Editing an antibody Fv against an archaeal HIT family protein

The target is a HIT family protein from Candidatus Bathyarchaeota archaeon.

Target sequence: MKEACFMTGQCTFCRLAKKEAPASYIYEDKEVAAFLDMKPINEGHTLVIPKNHYENIYEIPEEEVAHLFRIVKKVTYAVKKGVNAEGISIIQNNERAAGQVVFHLHVHIIPRFWKPKSCRPREICESSELDTVAAKIRQFV

Starting Fv, with VH and VL each numbered sequentially: VH: EVQLQQSGAELVRPGALVKLSCKASGFTFTRLLIHWVKQRPEQGLEWIGWILPRNGDTIYDPRFRGKASITADTSSNTAYLQLSSLTSEDAAVYYCATLLYTYGGRFEYWGQGTTLTVSA VL: DIQMTQSPSSLFASLGGKVTITCKASQDVSNILAWFQHKPGKGPRLLIHYVDKLQPGIPSRFSGSGSGRDYSFSISNLEPEDIATYYCLQEFRGFTFGGGTKLEIK

Co-folded model of the target and the binder:
């Protein structure tokens, strides 16, 4: 029996999609949500997820993954402009061997800078900081 | 419980400058996000801007650029709203508030308001 | 700038009745929309965030709905304490209050 089906109610990203956990949201529609990572690599590190629970790219229907990446493109522009990123990495990992640790499909949009920002990488950021960054990004969505 | 204590009522002349204060207690000041809101009876509520006290970052509504200046003093746990070149249109009640996203709700506290009167 | 058009500007209703207030945004606000109650002599009070999520302690007779540009707020089983001015607030791009709706109960 696959673990993912029985853990959807405990999945952090499913809870975020249902507004049952805190997040600094950037974009939302019927199928997709985008919000800031609480442990960002760099300021503006954003996650884009399908609202329906799919573990990885193999499980998501073609039409839903197409829409997901349309939104990834839109949000990438907004993130780049909102934090004045000098580059953007887009990463989507599938399975543990590729570095996936949360088994709800998610796309990382990671701002890159020649000189790191003052935010301490991979530490939990305060809600007040995340809210201000999300507001800057939403200006360009 | 967070408290936002605002300074008392102000009576000022047209063209003058005023600085309103909002002192926070009951929570770590640098973890707050402080908003200022203007309220006039016939124009309703208007958002002025916010400040992140941790680093002093501000964002203003375009209608208040050049009119309002928001600052914070982390040593006194106090945020300030400075209004310049006062006119009768600046006469209002001014609120400070903190609004953050949290689990199951939104972290929300308001000051009691400060009445500003501008008299010729 | 995002404009919020709130309707109606005032309402008269009966105790126990139901009212509905609407806000239309000038552009899609991605459900980052809240509803506030404001009574004279007090600061505003947040009732609903994210369109339809009630704040803790807010009675279930308050409700919200909508998406995109079009949002609604309703109060059922009206009580005398509901006399107030109500505002929508979009937080998607900047912060914009609707013009407000003054509710009076007869």
């Amino acid at each position: 029996m696959k673990e993912a089906c029985f853990m959807t109610g405990q999945c952090t990203f499913c809870r975020l999609a249902k507004k049952e956990a805190p997040a600094s949201y950037i974009y939302e529609d019927k199928e997709v949500a985008a919000f800031l990572d609480m442990k960002p690599i760099n300021e503006g590190h954003t996650l884009v997820i399908p609202k329906n629970h799919y573990e990885n790219i193999y499980e998501i229907p073609e039409e839903e993954v197409a829409h997901l990446f349309r939104i990834v493109k839109k949000v990438t522009y907004a993130v780049k402009k909102g934090v004045n990123a000098e580059g953007i990495s887009i990463i989507q990992n599938n399975e543990r061997a590729a570095g996936q640790v949360v088994f709800h499909l998610h796309v990382h949009i990671i701002p890159r800078f020649w000189k790191p920002k003052s935010c301490r990488p991979r530490e939990i950021c305060e809600s007040s900081e995340l809210d201000t960054v999300a507001a800057k990004i939403r200006q360009f969505v | 419980e967070v408290q936002l204590q605002q300074s008392g009522a102000e009576l000022v002349r047209p063209g003058a400058l005023v600085k309103l204060s909002c002192k926070a207690s009951g929570f770590t000041f640098t973890r707050l996000l402080i908003h200022w809101v203007k309220q006039r009876p016939e124009q309703g509520l208007e958002w002025i801007g916010w400040i992140l006290p941790r680093n002093g970052d501000t964002i203003y509504d375009p209608r208040f650029r050049g009119k309002a200046s928001i600052t914070a003093d982390t040593s006194s746990n106090t945020a300030y709203l400075q209004l310049s070149s006062l006119t009768s249109e600046d006469a209002a009640v001014y609120y400070c508030a903190t609004l953050l996203y949290t689990y199951g709700g939104r972290f929300e506290y308001w000051g009691q308001g400060t009445t500003l009167t501008v008299s010729a | 700038d995002i404009q919020m058009t709130q309707s109606p500007s005032s309402l008269f209703a009966s105790l126990g009745g139901k009212v509905t207030i609407t806000c239309k945004a000038s552009q899609d606000v991605s459900n980052i929309l809240a509803w506030f109650q404001h009574k004279p002599g007090k600061g505003p009070r947040l009732l609903i965030h994210y369109v339809d999520k009630l704040q803790p302690g807010i009675p279930s007779r308050f409700s919200g709905s909508g998406s995109g540009r079009d949002y609604s707020f309703s109060i059922s089983n009206l009580e005398p304490e509901d006399i107030a001015t109500y505002y929508c607030l979009q937080e998607f791009r900047g912060f914009t209050f609707g013009g407000g709706t003054k509710l009076e109960i007869k």

All structures and effects on binding described here are computed predictions, not measurements.

1. The mutant VL F92Y+R93S changes two neighbors in CDR-L3. VL F92 lies against target R138 and V141, with a backbone hydrogen bond to R138, while VL R93 hydrogen-bonds to the target backbone at R138, Q139 and V141. By the score it is inferior to the starting design, which remains the reference, the best design so far. No reliable binding pose emerges. Serine may be too short to reach the target backbone, or the added hydroxyl may be unwelcome near target V141.

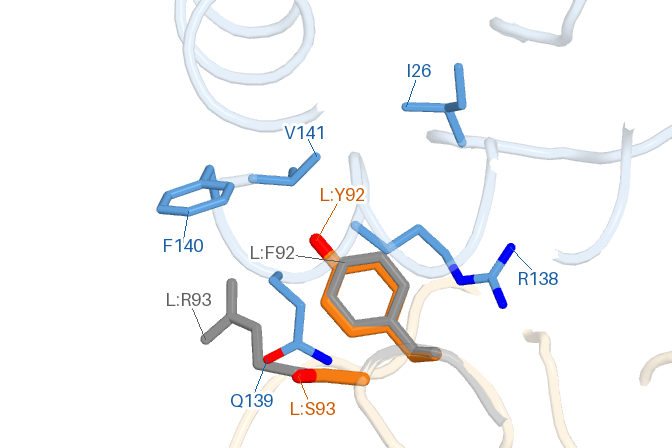
VL F92Y+R93S overlaid on the reference pose near target R138, Q139 and V141, with old side chains gray, new ones orange and target residues blue. Dashes in these pictures mark polar contacts in a single prediction; the description keeps to bonds found in a majority of the models.

2. VH L100R + VL F92V replaces a CDR-H3 leucine resting on target S128 and the ring that meets target R138 and V141. This mutant is inferior by the score, and its placement on the target is uncertain. Valine probably covers less surface than phenylalanine, and arginine may crowd the target helix, but the two effects cannot be separated.

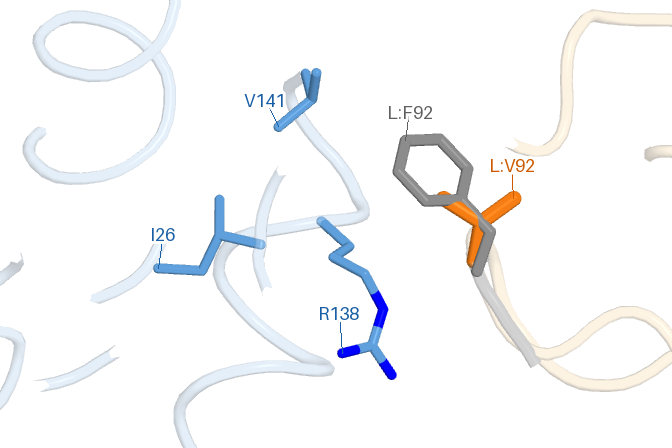
VL F92V overlaid on the reference pose, with target I26, R138 and V141.

3. Both edits in VH L99A+Y101F fall in CDR-H3. VH L99 only grazes target D131, to which VH Y101 makes a backbone hydrogen bond. The score rates the mutant inferior, and there is no dependable pose to inspect. A backbone bond should not need the tyrosine hydroxyl, so the cost may be indirect, perhaps through a change in loop shape.

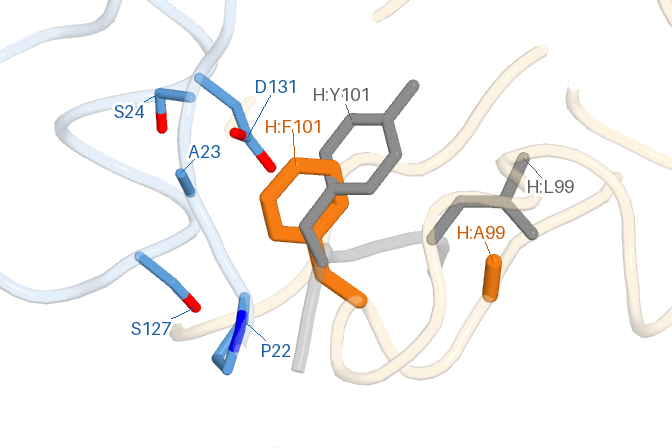
VH L99A+Y101F with target P22, A23, S24, S127 and D131.

4. VH W50R + VL S30Y pairs edits in CDR-H2 and CDR-L1. VH W50 spreads over target D131, T132 and A135, whereas VL S30 just brushes target Y27 and E28. The result is inferior by the score, with no well-defined complex. Arginine might seem a good partner for target D131, but it probably cannot cover the helix as a broad indole ring does. The bulkier VL residue could also contribute.

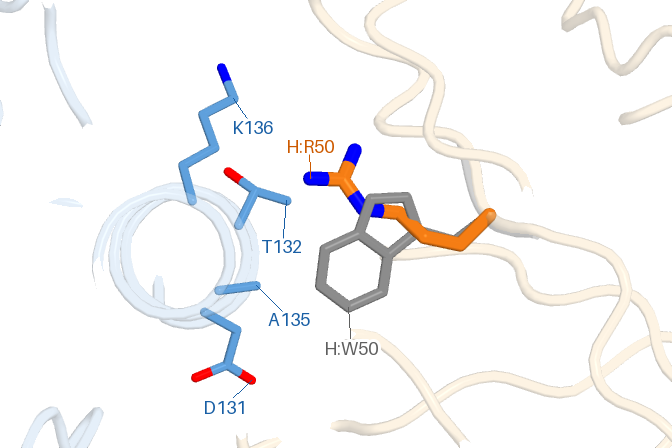
VH W50R overlaid on the reference pose beside target D131, T132, A135 and K136.

5. In VH L100N + VL R93K, the leucine on target S128 becomes a polar amide. The arginine that contacts target Q139 and bonds to the nearby backbone becomes lysine. This mutant is superior by the score and becomes the reference, so both edits carry forward. VH N100 makes only marginal contact with target D131. VL K93 lies along target R138 and Q139 and hydrogen-bonds to the backbone of V141. A flexible, positive side chain plausibly suits the target's C-terminus, although either edit could supply the gain.

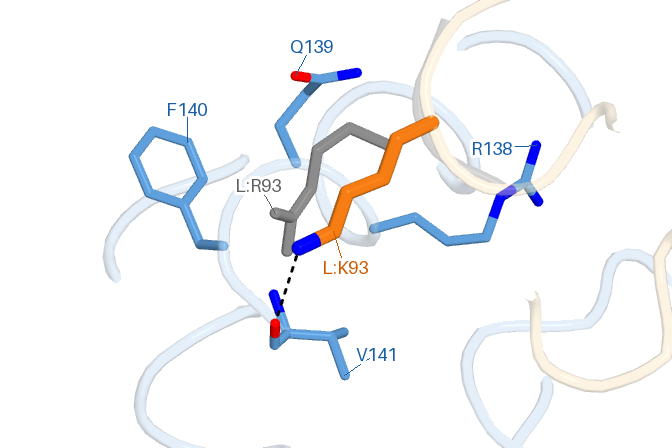
VL R93K beside target R138, Q139, F140 and V141.

6. VH Y101S + VL F92R removes two aromatic rings. In the new reference, VH Y101 rests against target D131, and VL F92 still meets target R138 and V141. By the score the mutant is far inferior, and it cannot be placed with confidence. Both edits give up packing surface, and an arginine at VL 92 may also be repelled by target R138.

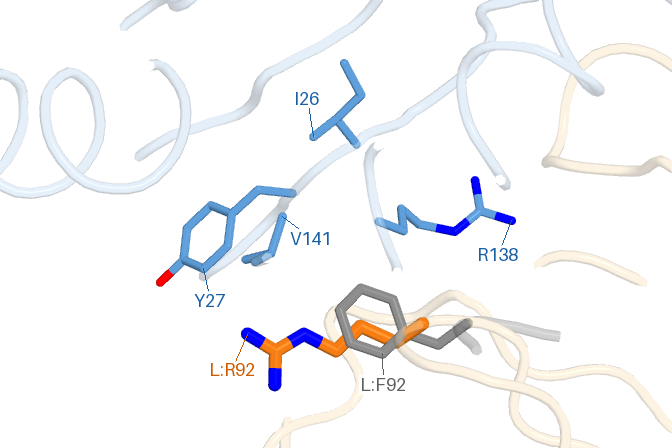
VL F92R with target I26, Y27, R138 and V141.

7. VH L32I+G104M alters two peripheral residues: VH L32 in CDR-H1 grazes target S128, and VH G104 in CDR-H3 grazes target P22. The pair is inferior by the score. VH I32 keeps the faint contact, VH M104 finds no consistent partner, and VH L52 loses its packing against target S128. Replacing glycine may restrict the loop while adding nothing to the interface.

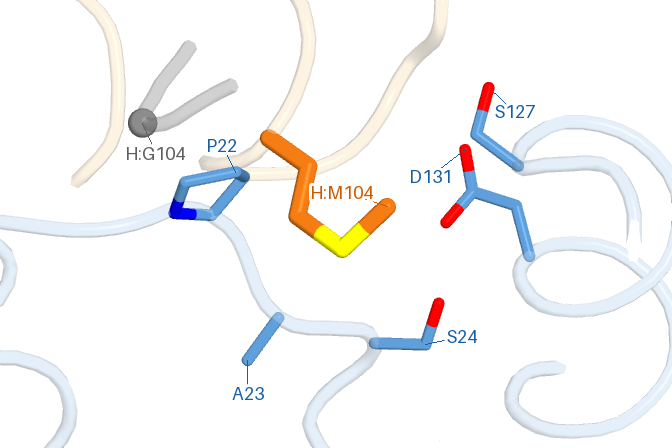
VH G104M near target P22, A23, S24 and D131, with the reference binder overlaid on the mutant's pose.

8. VH G104V + VL N31Q puts a branched side chain on the glycine near target P22 and lengthens a CDR-L1 amide that lightly touches target E28. The mutant proves far inferior by the score, with no trustworthy pose. Such faint original contacts do not explain so large a drop. One possibility is that CDR-H3 needs a backbone shape that glycine adopts easily and valine resists.

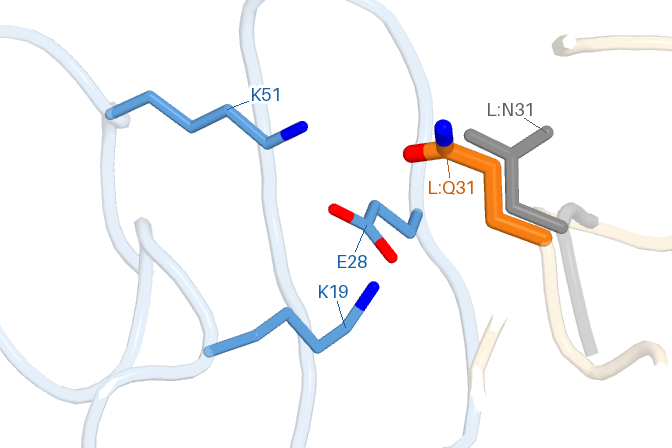
VL N31Q with target K19, E28 and K51.

9. VH T30V+N100S changes a CDR-H1 threonine with no lasting target contact and the asparagine at the edge of target D131. The score is essentially unchanged, and neither edit is kept. VH S100 grazes target D131 as asparagine does. Elsewhere, VH L33 gains packing against target T132, and VH R54 gains a salt bridge to target E126. VH 100 appears to accept either small polar residue, and extra contacts evidently need not improve predicted binding.

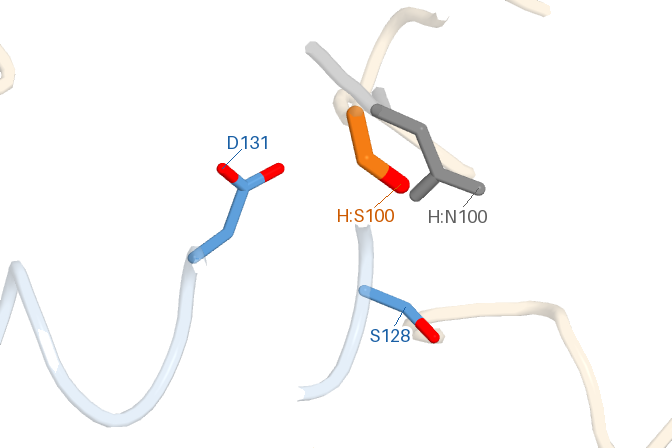
VH N100S beside target S128 and D131.

10. VH L33H+Y101T replaces a CDR-H1 leucine that skims target S128, D131 and T132, along with the tyrosine on target D131. The mutant is about level by the score, so the reference stands. VH H33 sits against target S128 and hydrogen-bonds to T132, while VH T101 has no stable contact. A gain at one site may offset a loss at the other, or both edits may matter little.

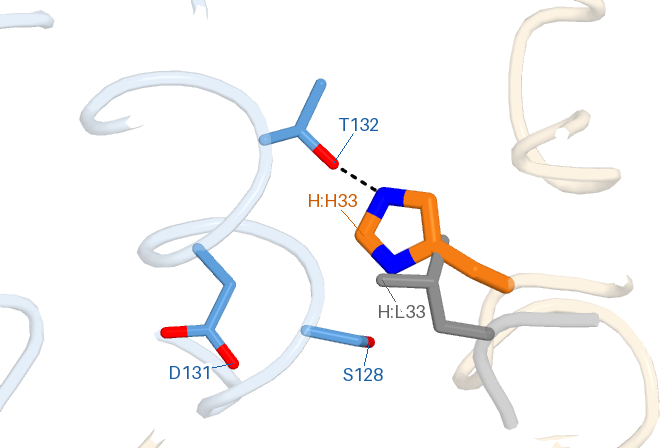
VH L33H with target S128, D131 and T132.

11. VH R31N+L52S shortens two residues facing the start of the target helix. VH R31 in CDR-H1 forms a salt bridge with target E126 and a backbone hydrogen bond to S128, and VH L52 in CDR-H2 covers target S128, E129 and T132. This mutant is far inferior by the score. Both new residues make only glancing contacts, and the pose shifts: VH I59 meets target Q139, VH Y103 meets target K19 and A21, and VL K93 loses its packing on target R138. Losing charge pairing and nonpolar cover together probably loosens the modelled hold on the helix.

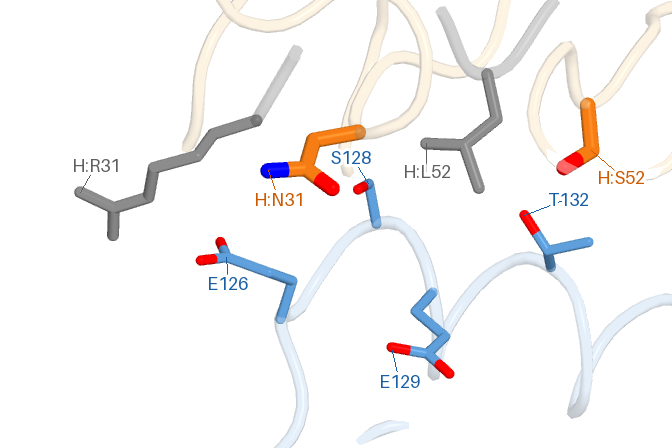
VH R31N+L52S with target E126, S128, E129 and T132.

12. VH Y103F+G104R edits adjacent CDR-H3 residues, each in slight contact with target P22 in the reference. The score places it as inferior. VH F103 now packs against target P22, but VH R104 finds no steady partner. In CDR-H2, VH R54 loses its packing against target E129, and VH D57 loses its salt bridge to target K136. As in mutants 7 and 8, removing the glycine may distort the loop, with effects that spread across the interface.

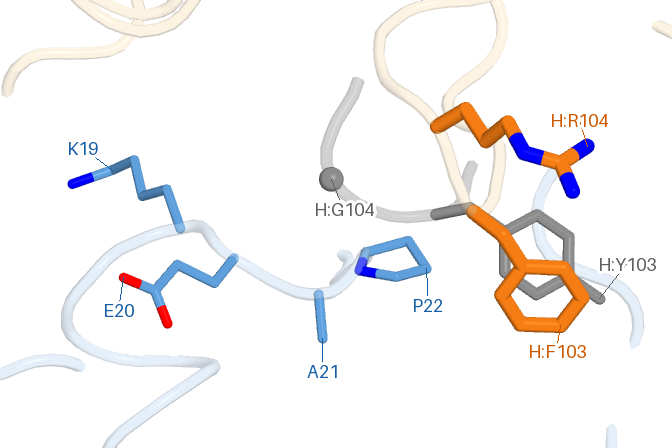
VH Y103F+G104R near target K19, E20, A21 and P22.

13. VH L52N + VL F92Y adds polarity to the leucine over target S128, E129 and T132 and to the ring against target R138 and V141. The outcome is far inferior by the score, and no convincing pose is found. Asparagine is close to leucine in size, so nonpolar character may matter at VH 52. However, VL F92Y also appears in the inferior mutant 1 and could share the blame.

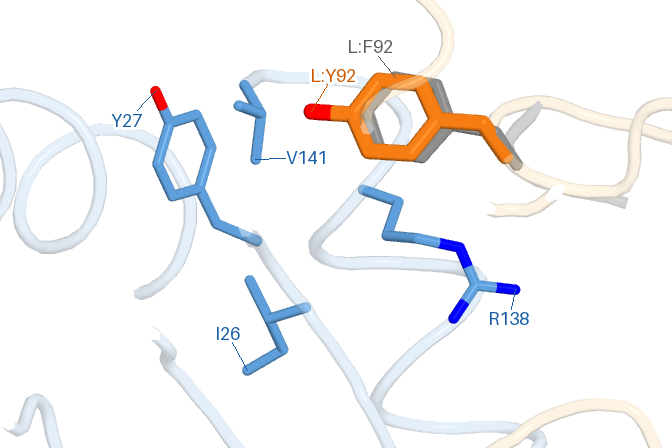
VL F92Y with target I26, Y27, R138 and V141.

14. VH Y101R+Y103E gives opposite charges to two CDR-H3 positions, where VH Y101 rests on target D131 and VH Y103 brushes target P22. By the score this mutant is superior, and it becomes the reference with both edits. VH R101 forms a salt bridge with target D131, hydrogen-bonds to S24 and the backbone of A23, and packs against P22, A23, S127 and D131. VH E103 still only brushes target P22, while VH L33 and VH I59 gain packing on target S128 and T132, respectively. Arginine's reach and charge seem to let it link the target's loop and helix. That is the likelier source of the gain, although no mutant isolates it.

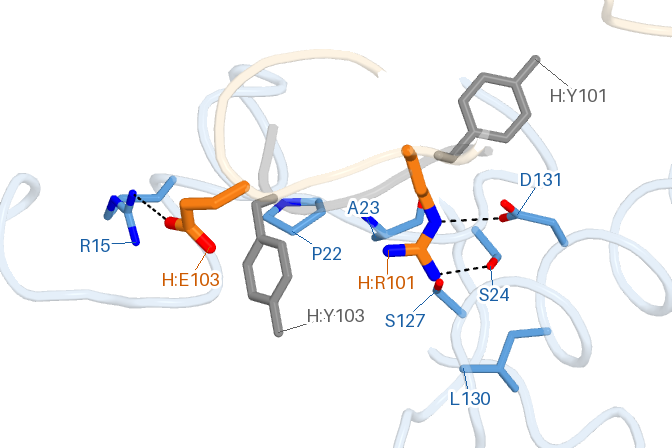
VH Y101R+Y103E with target P22, A23, S24, S127 and D131.

15. VH L32D+L52Q makes two leucines polar. VH L32 now has no persistent target contact, while VH L52 lies on target S128 and E129. The mutant is far inferior by the score and lacks a reliable pose, so the reference is retained. The result echoes the serine and asparagine mutants at VH 52, suggesting a preference for nonpolar packing. An aspartate at VH 32 might also disturb CDR-H1 or be repelled by the acidic target helix.

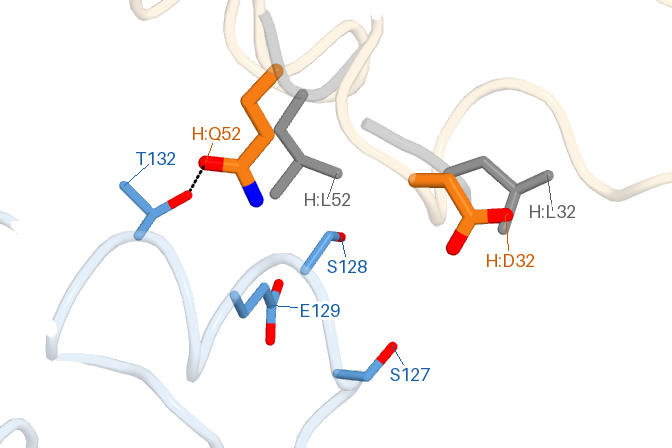
VH L32D+L52Q near target S127, S128, E129 and T132.

The best design overall is mutant 14, which carries VH L100N+Y101R+Y103E and VL R93K. It is far superior to the starting design by the score, and its interface is predicted with moderate confidence.

Final sequence: VH: EVQLQQSGAELVRPGALVKLSCKASGFTFTRLLIHWVKQRPEQGLEWIGWILPRNGDTIYDPRFRGKASITADTSSNTAYLQLSSLTSEDAAVYYCATLNRTEGGRFEYWGQGTTLTVSA VL: DIQMTQSPSSLFASLGGKVTITCKASQDVSNILAWFQHKPGKGPRLLIHYVDKLQPGIPSRFSGSGSGRDYSFSISNLEPEDIATYYCLQEFKGFTFGGGTKLEIK

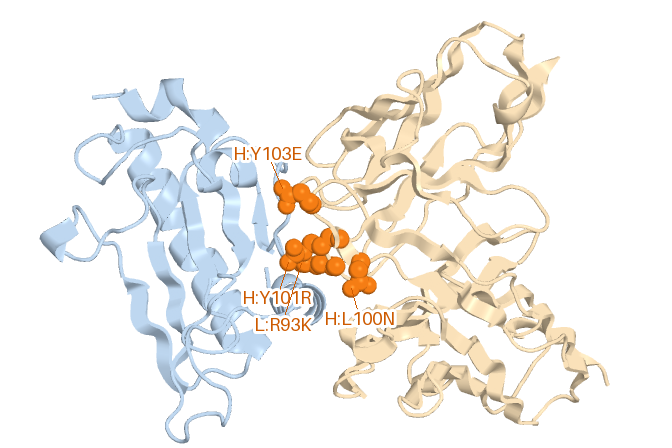
The whole final complex, with the target pale blue, the binder pale orange and the side chains that differ from the start shown as orange spheres.

The predictions favor a binder that meets the target stretch from E126 to K136 with nonpolar packing flanked by complementary charges. A broad aromatic at VH 50 and a leucine at VH 52 cover the helix, while VH R31, R54 and D57 pair with target E126, E129 and K136, respectively. In CDR-H3 they favor arginine at VH 101, reaching both target D131 and the loop around A23, with a small polar residue at VH 100 and glycine at VH 104. The contacts show no clear role for VH E103.

At the target's C-terminus, the predictions favor phenylalanine at VL 92 against target R138 and V141, and a long basic residue at VL 93 that can reach the target backbone. VL S30, N31, I32, Y50 and K53 extend the interface over target K18, K19, Y25, Y27 and E28.

The changes to avoid are polar residues at VH 52, added bulk at VH 104 and replacement of VL F92, each of which appears repeatedly and only in inferior mutants. Losing VH W50 or VH R31 also looks unfavorable, on thinner evidence. Because every mutant combines two edits, these preferences for single positions remain inferences about predicted binding.